Substitutions in an antibody Fv modelled against quinol monooxygenase YgiN

The starting design is an antibody Fv whose heavy and light chains both rest on a mostly helical face of quinol monooxygenase YgiN from Cellvibrionaceae. All structures and effects on binding described here are computed predictions, not laboratory measurements.

Target sequence: MSEVNLLVRVSAKEEHIEELKAEMRKAQALTHQEAGCIRYQFYQDRKVPHMFYVQECYKDKTAFLAHANSDHMAAYLATTEGMIQSVDMHKVDPV

Starting design: VH: QVQLVQSGAEVKKPGASVKVSCKAFGYTSKNYYMHWVRQAPGQGLEWVGWIHIGKPLTRYAQKFQGRVTMTRDTSISTAYMELSRLRSDDTAVYYCAREIRSADSITFSWGQGTMVTVSS VL: DIQMTQSPSSVSASVGDRVTIACQASQYTFGNLNWYQQRPGKAPQLLIYKASTLESGVPSRFSGSGSGTDFTLTINSLQPEDFATYYCQQVLFGMITFGGGTKLEIK

This is the structural model for those sequences.
Amino acid sequence: MSEVNLLVRVSAKEEHIEELKAEMRKAQALTHQEAGCIRYQFYQDRKVPHMFYVQECYKDKTAFLAHANSDHMAAYLATTEGMIQSVDMHKVDPV
Amino acid sequence: QVQLVQSGAEVKKPGASVKVSCKAFGYTSKNYYMHWVRQAPGQGLEWVGWIHIGKPLTRYAQKFQGRVTMTRDTSISTAYMELSRLRSDDTAVYYCAREIRSADSITFSWGQGTMVTVSS
Amino acid sequence: DIQMTQSPSSVSASVGDRVTIACQASQYTFGNLNWYQQRPGKAPQLLIYKASTLESGVPSRFSGSGSGTDFTLTINSLQPEDFATYYCQQVLFGMITFGGGTKLEIK
Repeated sequence: MSEVNLLVRVSAKEEHIEELKAEMRKAQALTHQEAGCIRYQFYQDRKVPHMFYVQECYKDKTAFLAHANSDHMAAYLATTEGMIQSVDMHKVDPV
Repeated sequence: QVQLVQSGAEVKKPGASVKVSCKAFGYTSKNYYMHWVRQAPGQGLEWVGWIHIGKPLTRYAQKFQGRVTMTRDTSISTAYMELSRLRSDDTAVYYCAREIRSADSITFSWGQGTMVTVSS
Repeated sequence: DIQMTQSPSSVSASVGDRVTIACQASQYTFGNLNWYQQRPGKAPQLLIYKASTLESGVPSRFSGSGSGTDFTLTINSLQPEDFATYYCQQVLFGMITFGGGTKLEIK
């Protein structure tokens, strides 16, 4: 079974940067409790404070779907929808 | 086995509001999501949003933000969708759909649909 | 936002034919793709979930295949009761996305 790797770019609305970071920390902590989560880390761009990146790794696609469909992700997405300008998600493979 | 029964057809004028109900039978859990999906005559299926039955949590499709409100009354196992400032292109059948989760899939149990007609 | 593109938008076929309907996602779906049949005036009925698993009571002439972004519904030996519109559906991050539908008409 193949691991699922994602690289995600999140652009925040500038007036919501600190509020979004608080929600990201909560989502990260809960995601780390998922049995199938190998890595889940938010990063903030050093030059562009409203730009964030997410590195995600799950043991297989079932683990990713459990994450994507989790109650804590539903709450995160519902809460942060108004704080986010855009999201780009890329399924990637290691080289 | 869950059965979803929706309120009857509605005829409304432009600018009015409509509130559609969806009653769940044969199920007592409050830990689930109820989705609403609509279908204009001769058109495809369009997601409106969801409400969590047991928590004060909703999410609406961008197109409906500011015009839709989803509520529930757990004492009578009923979910509601209210759409305001109606216009003729809101004419559609509105379905409730209960989310059914497993470890690796999400499927739905559907209500029978409620026809909402918006005309002068 | 993920988009689901179905093709063809309509197909006309005879009883006994093999019909194939395609569904393409704009992003990787991770295999959580459903197929529905909708008869005129009725709610959608689940045929297939997880891309290839038949729902209970669905005839074996229906099959689903595919992964990633490209999926196929196949009806082997078309029957008169298969006249309907077919939709693919994907759920990801709490949002439902439907394909545009494929209307199957019996000649």

Binder residues carry the prefix H: (heavy) or L: (light), target residues have none, and numbering is sequential along each chain. H:Tyr33, H:Lys55 and H:Arg101 converge on Asp71, while H:Arg101 and H:Ile106 meet Asn69. H:Trp50 and H:Leu57 cover Ala74, Ala75 and Ala78, and H:Arg59 pairs with Glu81. CDR-L1 and CDR-L3 cover a hydrophobic patch around Phe64 and Leu65 and reach strand residues including Met89 and Lys91. Each step alters the best design so far, called the parent.

Step 1 changes H:Arg101 to Gly in CDR-H3. The arginine lies against Asn69, hydrogen-bonds to its backbone and forms a salt bridge with Asp71. Predicted binding is greatly reduced, and the parent stays. The variant cannot be placed reliably on the target, plausibly because glycine removes a polar anchor and loosens the loop.

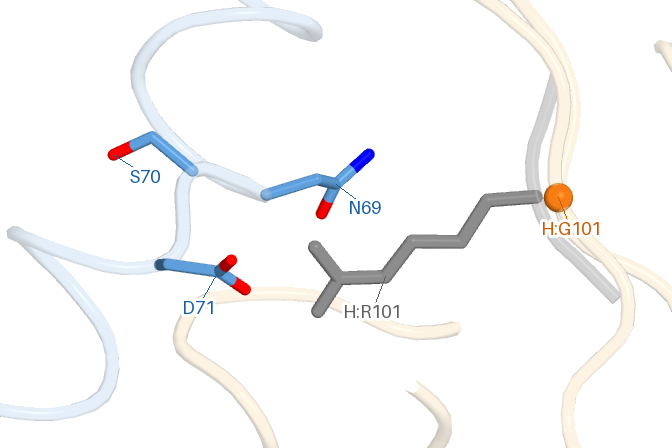
H:Arg101 to Gly, overlaid on the parent's pose, with the old residue gray, the new one orange and target residues Asn69, Ser70 and Asp71 blue. Dashes in these pictures mark polar contacts in a single prediction; the text follows the consensus of the predictions, so the two can differ.

Step 2 changes L:Asn32 to Leu, at a CDR-L1 position that rests against Leu65. Predicted binding is improved, and this variant becomes the parent. The leucine keeps that contact, although L:Phe30 loses Leu6 and L:Phe93 loses Met73. A nonpolar side chain probably suits Leu65 better than an amide does.

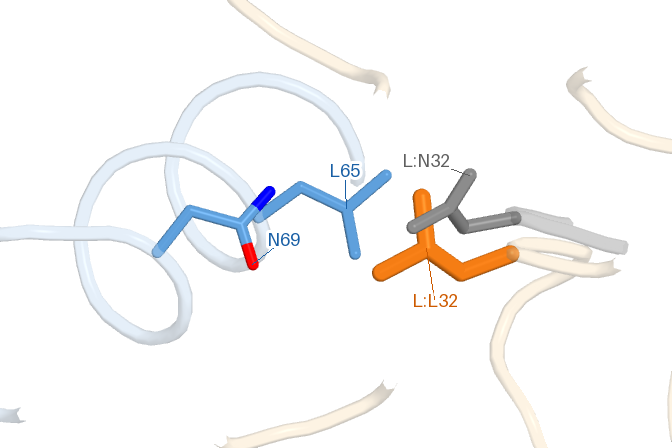
L:Asn32 to Leu, with target residues Leu65 and Asn69.

In step 3, the substitution is H:Asp104 to Trp in CDR-H3, where the aspartate only grazes Leu65 and Asn69. Predicted binding is sharply reduced, so the aspartate stays. The tryptophan merely brushes Leu65, while H:Trp50 gains contact with Ala74 and L:Phe30 a backbone hydrogen bond to Lys61. These contacts do not explain the loss.

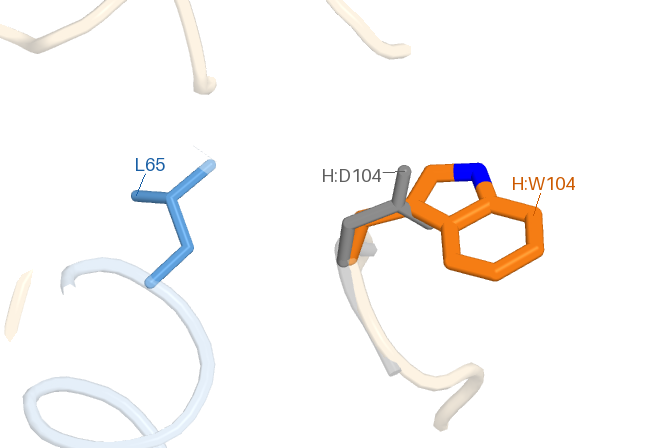
H:Asp104 to Trp, with target residue Leu65.

Step 4 takes H:Tyr33 to His in CDR-H1. The tyrosine hydrogen-bonds to Asp71 and sits against Ala74. Predicted binding is essentially unchanged, and the parent is kept. The histidine loses the bond and scarcely reaches Ala74. New backbone hydrogen bonds, from H:Ser102 and H:Ala103 to Asn69 and from L:Phe30 to Lys61, may compensate, or the lost bond may matter little.

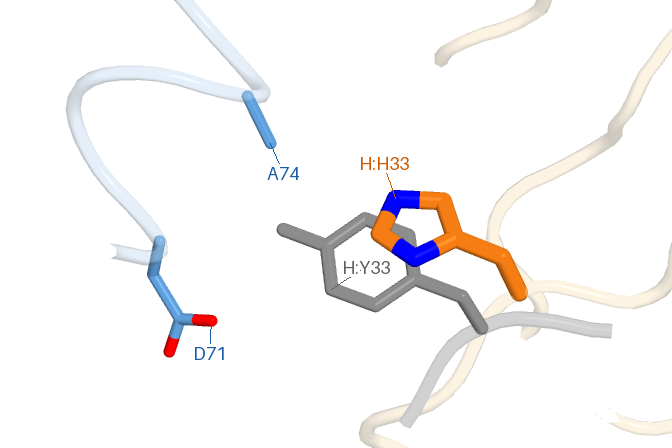
H:Tyr33 to His, with target residues Asp71 and Ala74.

Step 5 changes L:Phe93 to Gln in CDR-L3, where the ring nestles among Phe64, Ala68, Leu77 and Met89. The substitution reduces predicted binding and is dropped. Of those partners the glutamine retains only Leu77, adding a backbone hydrogen bond to Asn69, and H:Trp50 shifts from Ala78 to Ala74. The new bond apparently cannot repay the lost hydrophobic packing.

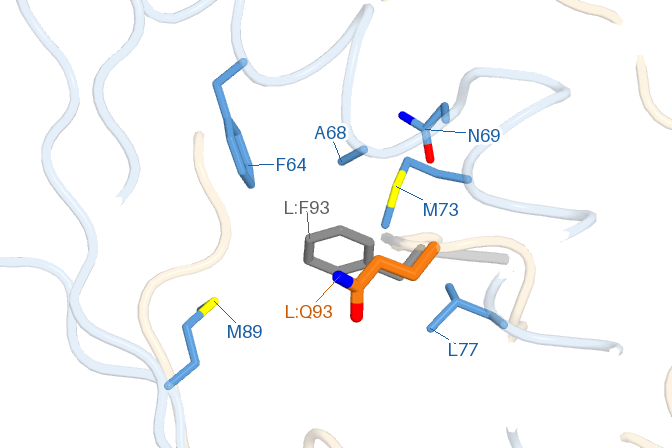
L:Phe93 to Gln, with target residues Phe64, Ala68, Asn69, Met73, Leu77 and Met89.

Step 6 changes H:Thr58 to Lys, at a CDR-H2 position in faint contact with Ala78. With predicted binding about unchanged, the parent stands. The lysine is equally peripheral, which probably explains the tolerance. H:Trp50 again trades Ala78 for Ala74, and L:Phe30 picks up Leu6 and Lys61.

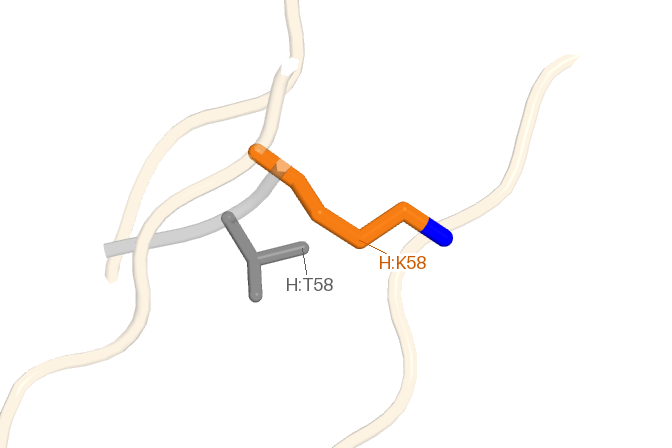
H:Thr58 to Lys, with no target residue near enough to be drawn.

Step 7 takes L:Met95 to Arg in CDR-L3, where the methionine has no consistent target partner. Predicted binding is improved, and the arginine is carried forward. It forms a salt bridge with Glu81, the likely source of the gain. Alongside it, H:Gln62 hydrogen-bonds to the Glu81 backbone, H:Arg59 meets Leu77 and H:Trp50 meets Ala74, while H:Ile106 leaves Asn69.

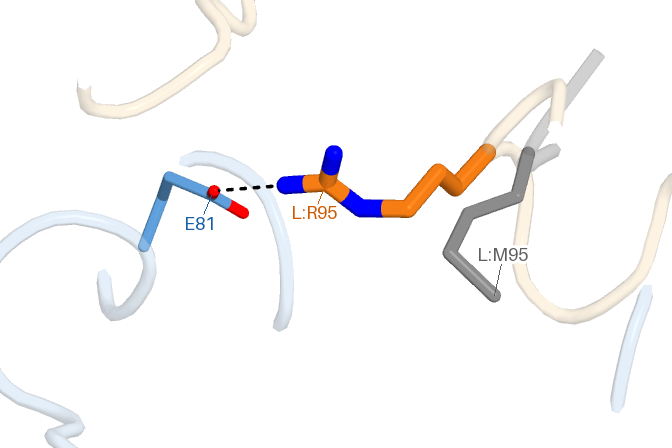
L:Met95 to Arg, with target residue Glu81.

Step 8 changes H:Arg101 to Asn. In this parent the arginine lies along Asn69 and hydrogen-bonds to its backbone. Predicted binding is reduced, and the arginine stays. The asparagine makes no lasting target contact, and H:Tyr33 loses its packing against Ala74. Together with the glycine variant, this suggests that the position needs arginine's reach, and perhaps its charge.

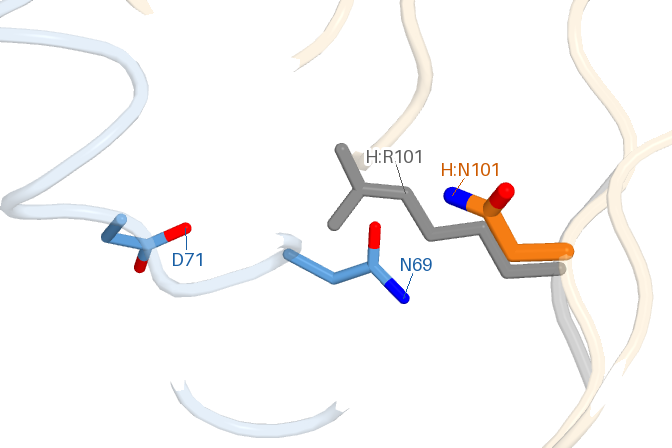
H:Arg101 to Asn, with target residues Asn69 and Asp71.

In step 9, the substitution is L:Gly94 to Arg in CDR-L3, where the glycine makes no stable contact with the target. Predicted binding is greatly improved, giving a new parent. The arginine hydrogen-bonds to the Asn69 backbone. H:Arg101 regains its salt bridge with Asp71, H:Ala103 bonds backbone to backbone with Ala66, and H:Asp104 settles against Leu65. The links from H:Lys55 to Asp71, H:Arg59 to Leu77 and H:Gln62 to Glu81 disappear. The long side chain probably adds an anchor and helps seat CDR-H3.

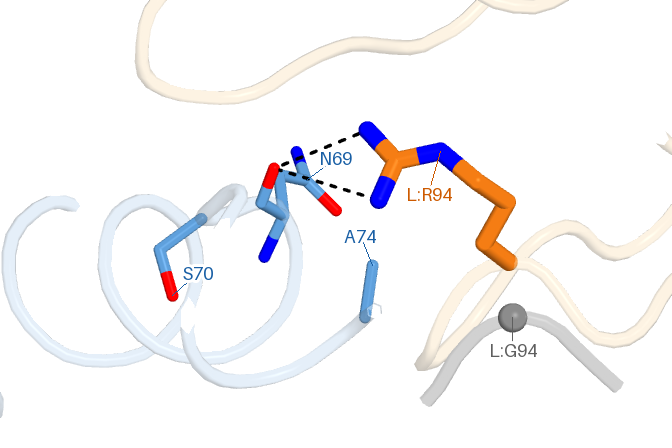
L:Gly94 to Arg, with target residues Asn69, Ser70 and Ala74.

Step 10 changes H:Trp50 to Met in CDR-H2, where the indole covers Ala74 and Ala78. Predicted binding is about unchanged, and the tryptophan is kept. The methionine only skims Ala74, but H:Leu57 now contacts that alanine, H:Lys55 pairs with Asp71 and H:Arg59 lies against Glu81. Neighbouring residues seem able to make up for a smaller nonpolar side chain.

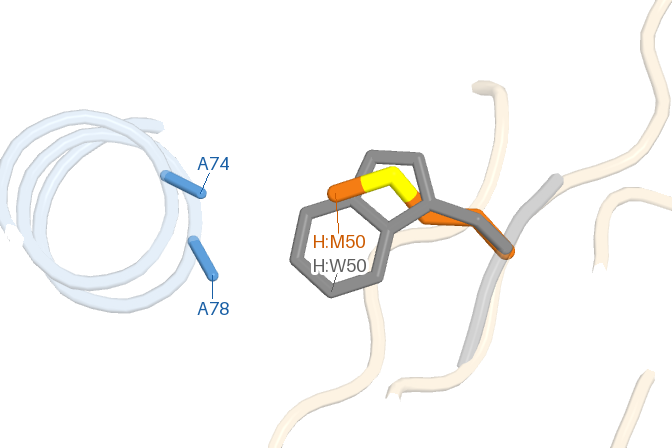
H:Trp50 to Met, with target residues Ala74 and Ala78.

Step 11 takes H:Tyr33 to Phe. The tyrosine's ring touches Ala74 and its hydroxyl bonds to Asp71. The substitution leaves predicted binding effectively unchanged and is not adopted. Phenylalanine keeps the Ala74 contact without the hydrogen bond, which suggests, in line with the histidine variant, that this bond contributes little.

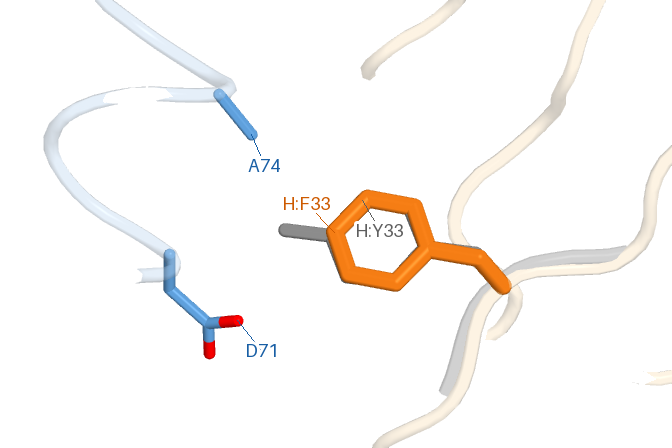
H:Tyr33 to Phe, with target residues Asp71 and Ala74.

Step 12 changes H:Ala103 to Ser in CDR-H3, where the alanine shares a backbone hydrogen bond with Ala66. Predicted binding is roughly unchanged, so the parent remains. Serine makes the same bond, and the swap is probably neutral because that bond involves neither side chain.

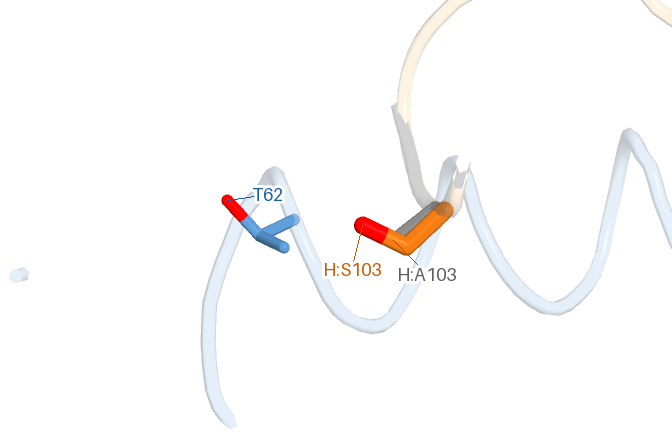
H:Ala103 to Ser, with target residue Thr62.

Step 13 changes H:Trp50 to Glu, replacing the ring over Ala74 and Ala78. Predicted binding is greatly reduced, and the variant is set aside. The glutamate finds no steady partner. H:Tyr33 loses Ala74, H:Leu57 loses Ala78 and H:Arg59 loses its salt bridge with Glu81, although H:Lys55 gains Asp71 and L:Phe30 gains Lys61. Since methionine is tolerated, the likely cause is a negative charge facing a nonpolar patch flanked by Asp71 and Glu81.

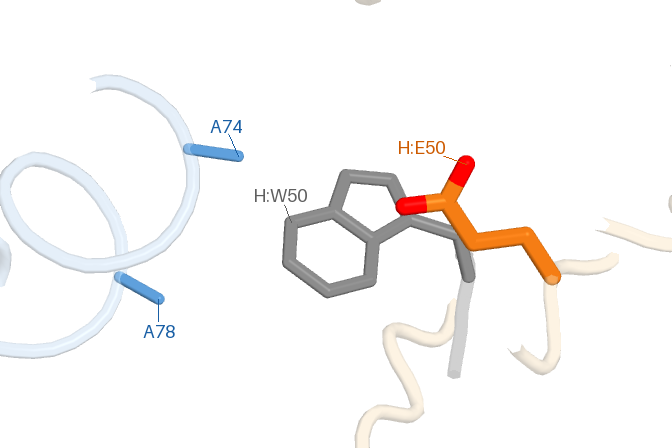
H:Trp50 to Glu, with target residues Ala74 and Ala78.

In step 14, the substitution is H:Ser105 to His in CDR-H3, where the serine lightly touches Asn69. Predicted binding is essentially unchanged, and the serine stays. The histidine makes the same glancing contact, so neither side chain seems to contribute much.

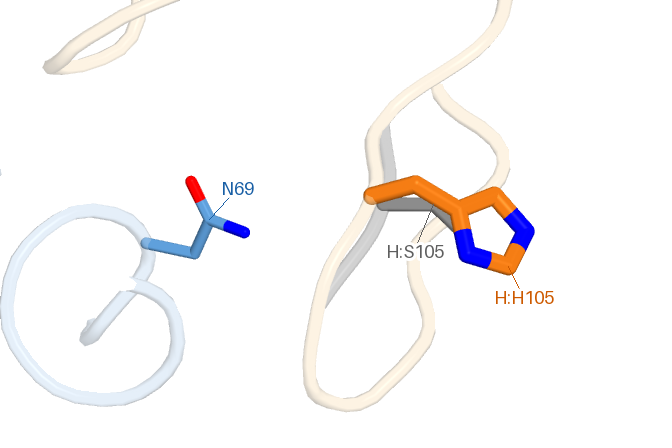
H:Ser105 to His, with target residue Asn69.

Step 15 takes L:Phe30 to Arg in CDR-L1, where the ring lies against Phe64 and Lys91. Predicted binding is strongly reduced, and the parent is retained. The arginine reaches both residues but brings its positive charge close to that of Lys91, and L:Tyr28 loses contact with this lysine. Charge repulsion and the loss of aromatic packing are the probable causes.

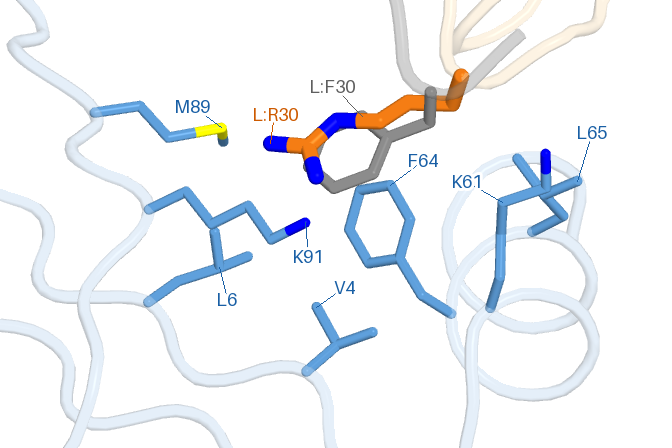
L:Phe30 to Arg, with target residues including Phe64, Leu65, Met89 and Lys91.

The best design overall is the one from step 9, which combines L:Asn32 to Leu, L:Met95 to Arg and L:Gly94 to Arg. Its predicted binding is greatly improved over the start, and its interface is modelled with confidence.

Final design: VH: QVQLVQSGAEVKKPGASVKVSCKAFGYTSKNYYMHWVRQAPGQGLEWVGWIHIGKPLTRYAQKFQGRVTMTRDTSISTAYMELSRLRSDDTAVYYCAREIRSADSITFSWGQGTMVTVSS VL: DIQMTQSPSSVSASVGDRVTIACQASQYTFGLLNWYQQRPGKAPQLLIYKASTLESGVPSRFSGSGSGTDFTLTINSLQPEDFATYYCQQVLFRRITFGGGTKLEIK

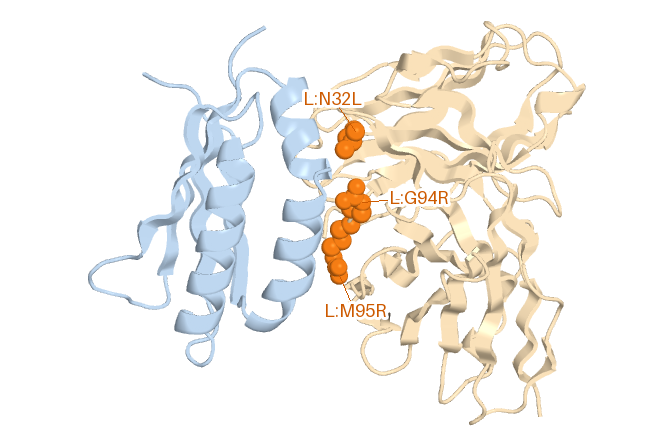
The whole final complex, with the target pale blue, the binder pale orange and the side chains that differ from the start as orange spheres.

Against this target, the predictions favor long, positively charged side chains along the stretch from Asn69 to Glu81: H:Arg101 for the Asn69 backbone and Asp71, L:Arg94 for the Asn69 backbone, and L:Arg95 for Glu81. Over the patch formed by Phe64, Leu65, Ala68 and Leu77, they favor the hydrophobic L:Phe30, L:Leu32 and L:Phe93. Facing Ala74 and Ala78, either Trp or Met serves at H:50. There is latitude at H:33, H:58, H:103 and H:105, at least for the residues tried. The predictions disfavor a short side chain at H:101, an acid at H:50, a positive charge at L:30 beside Lys91, a polar replacement for the ring at L:93, and tryptophan at H:104.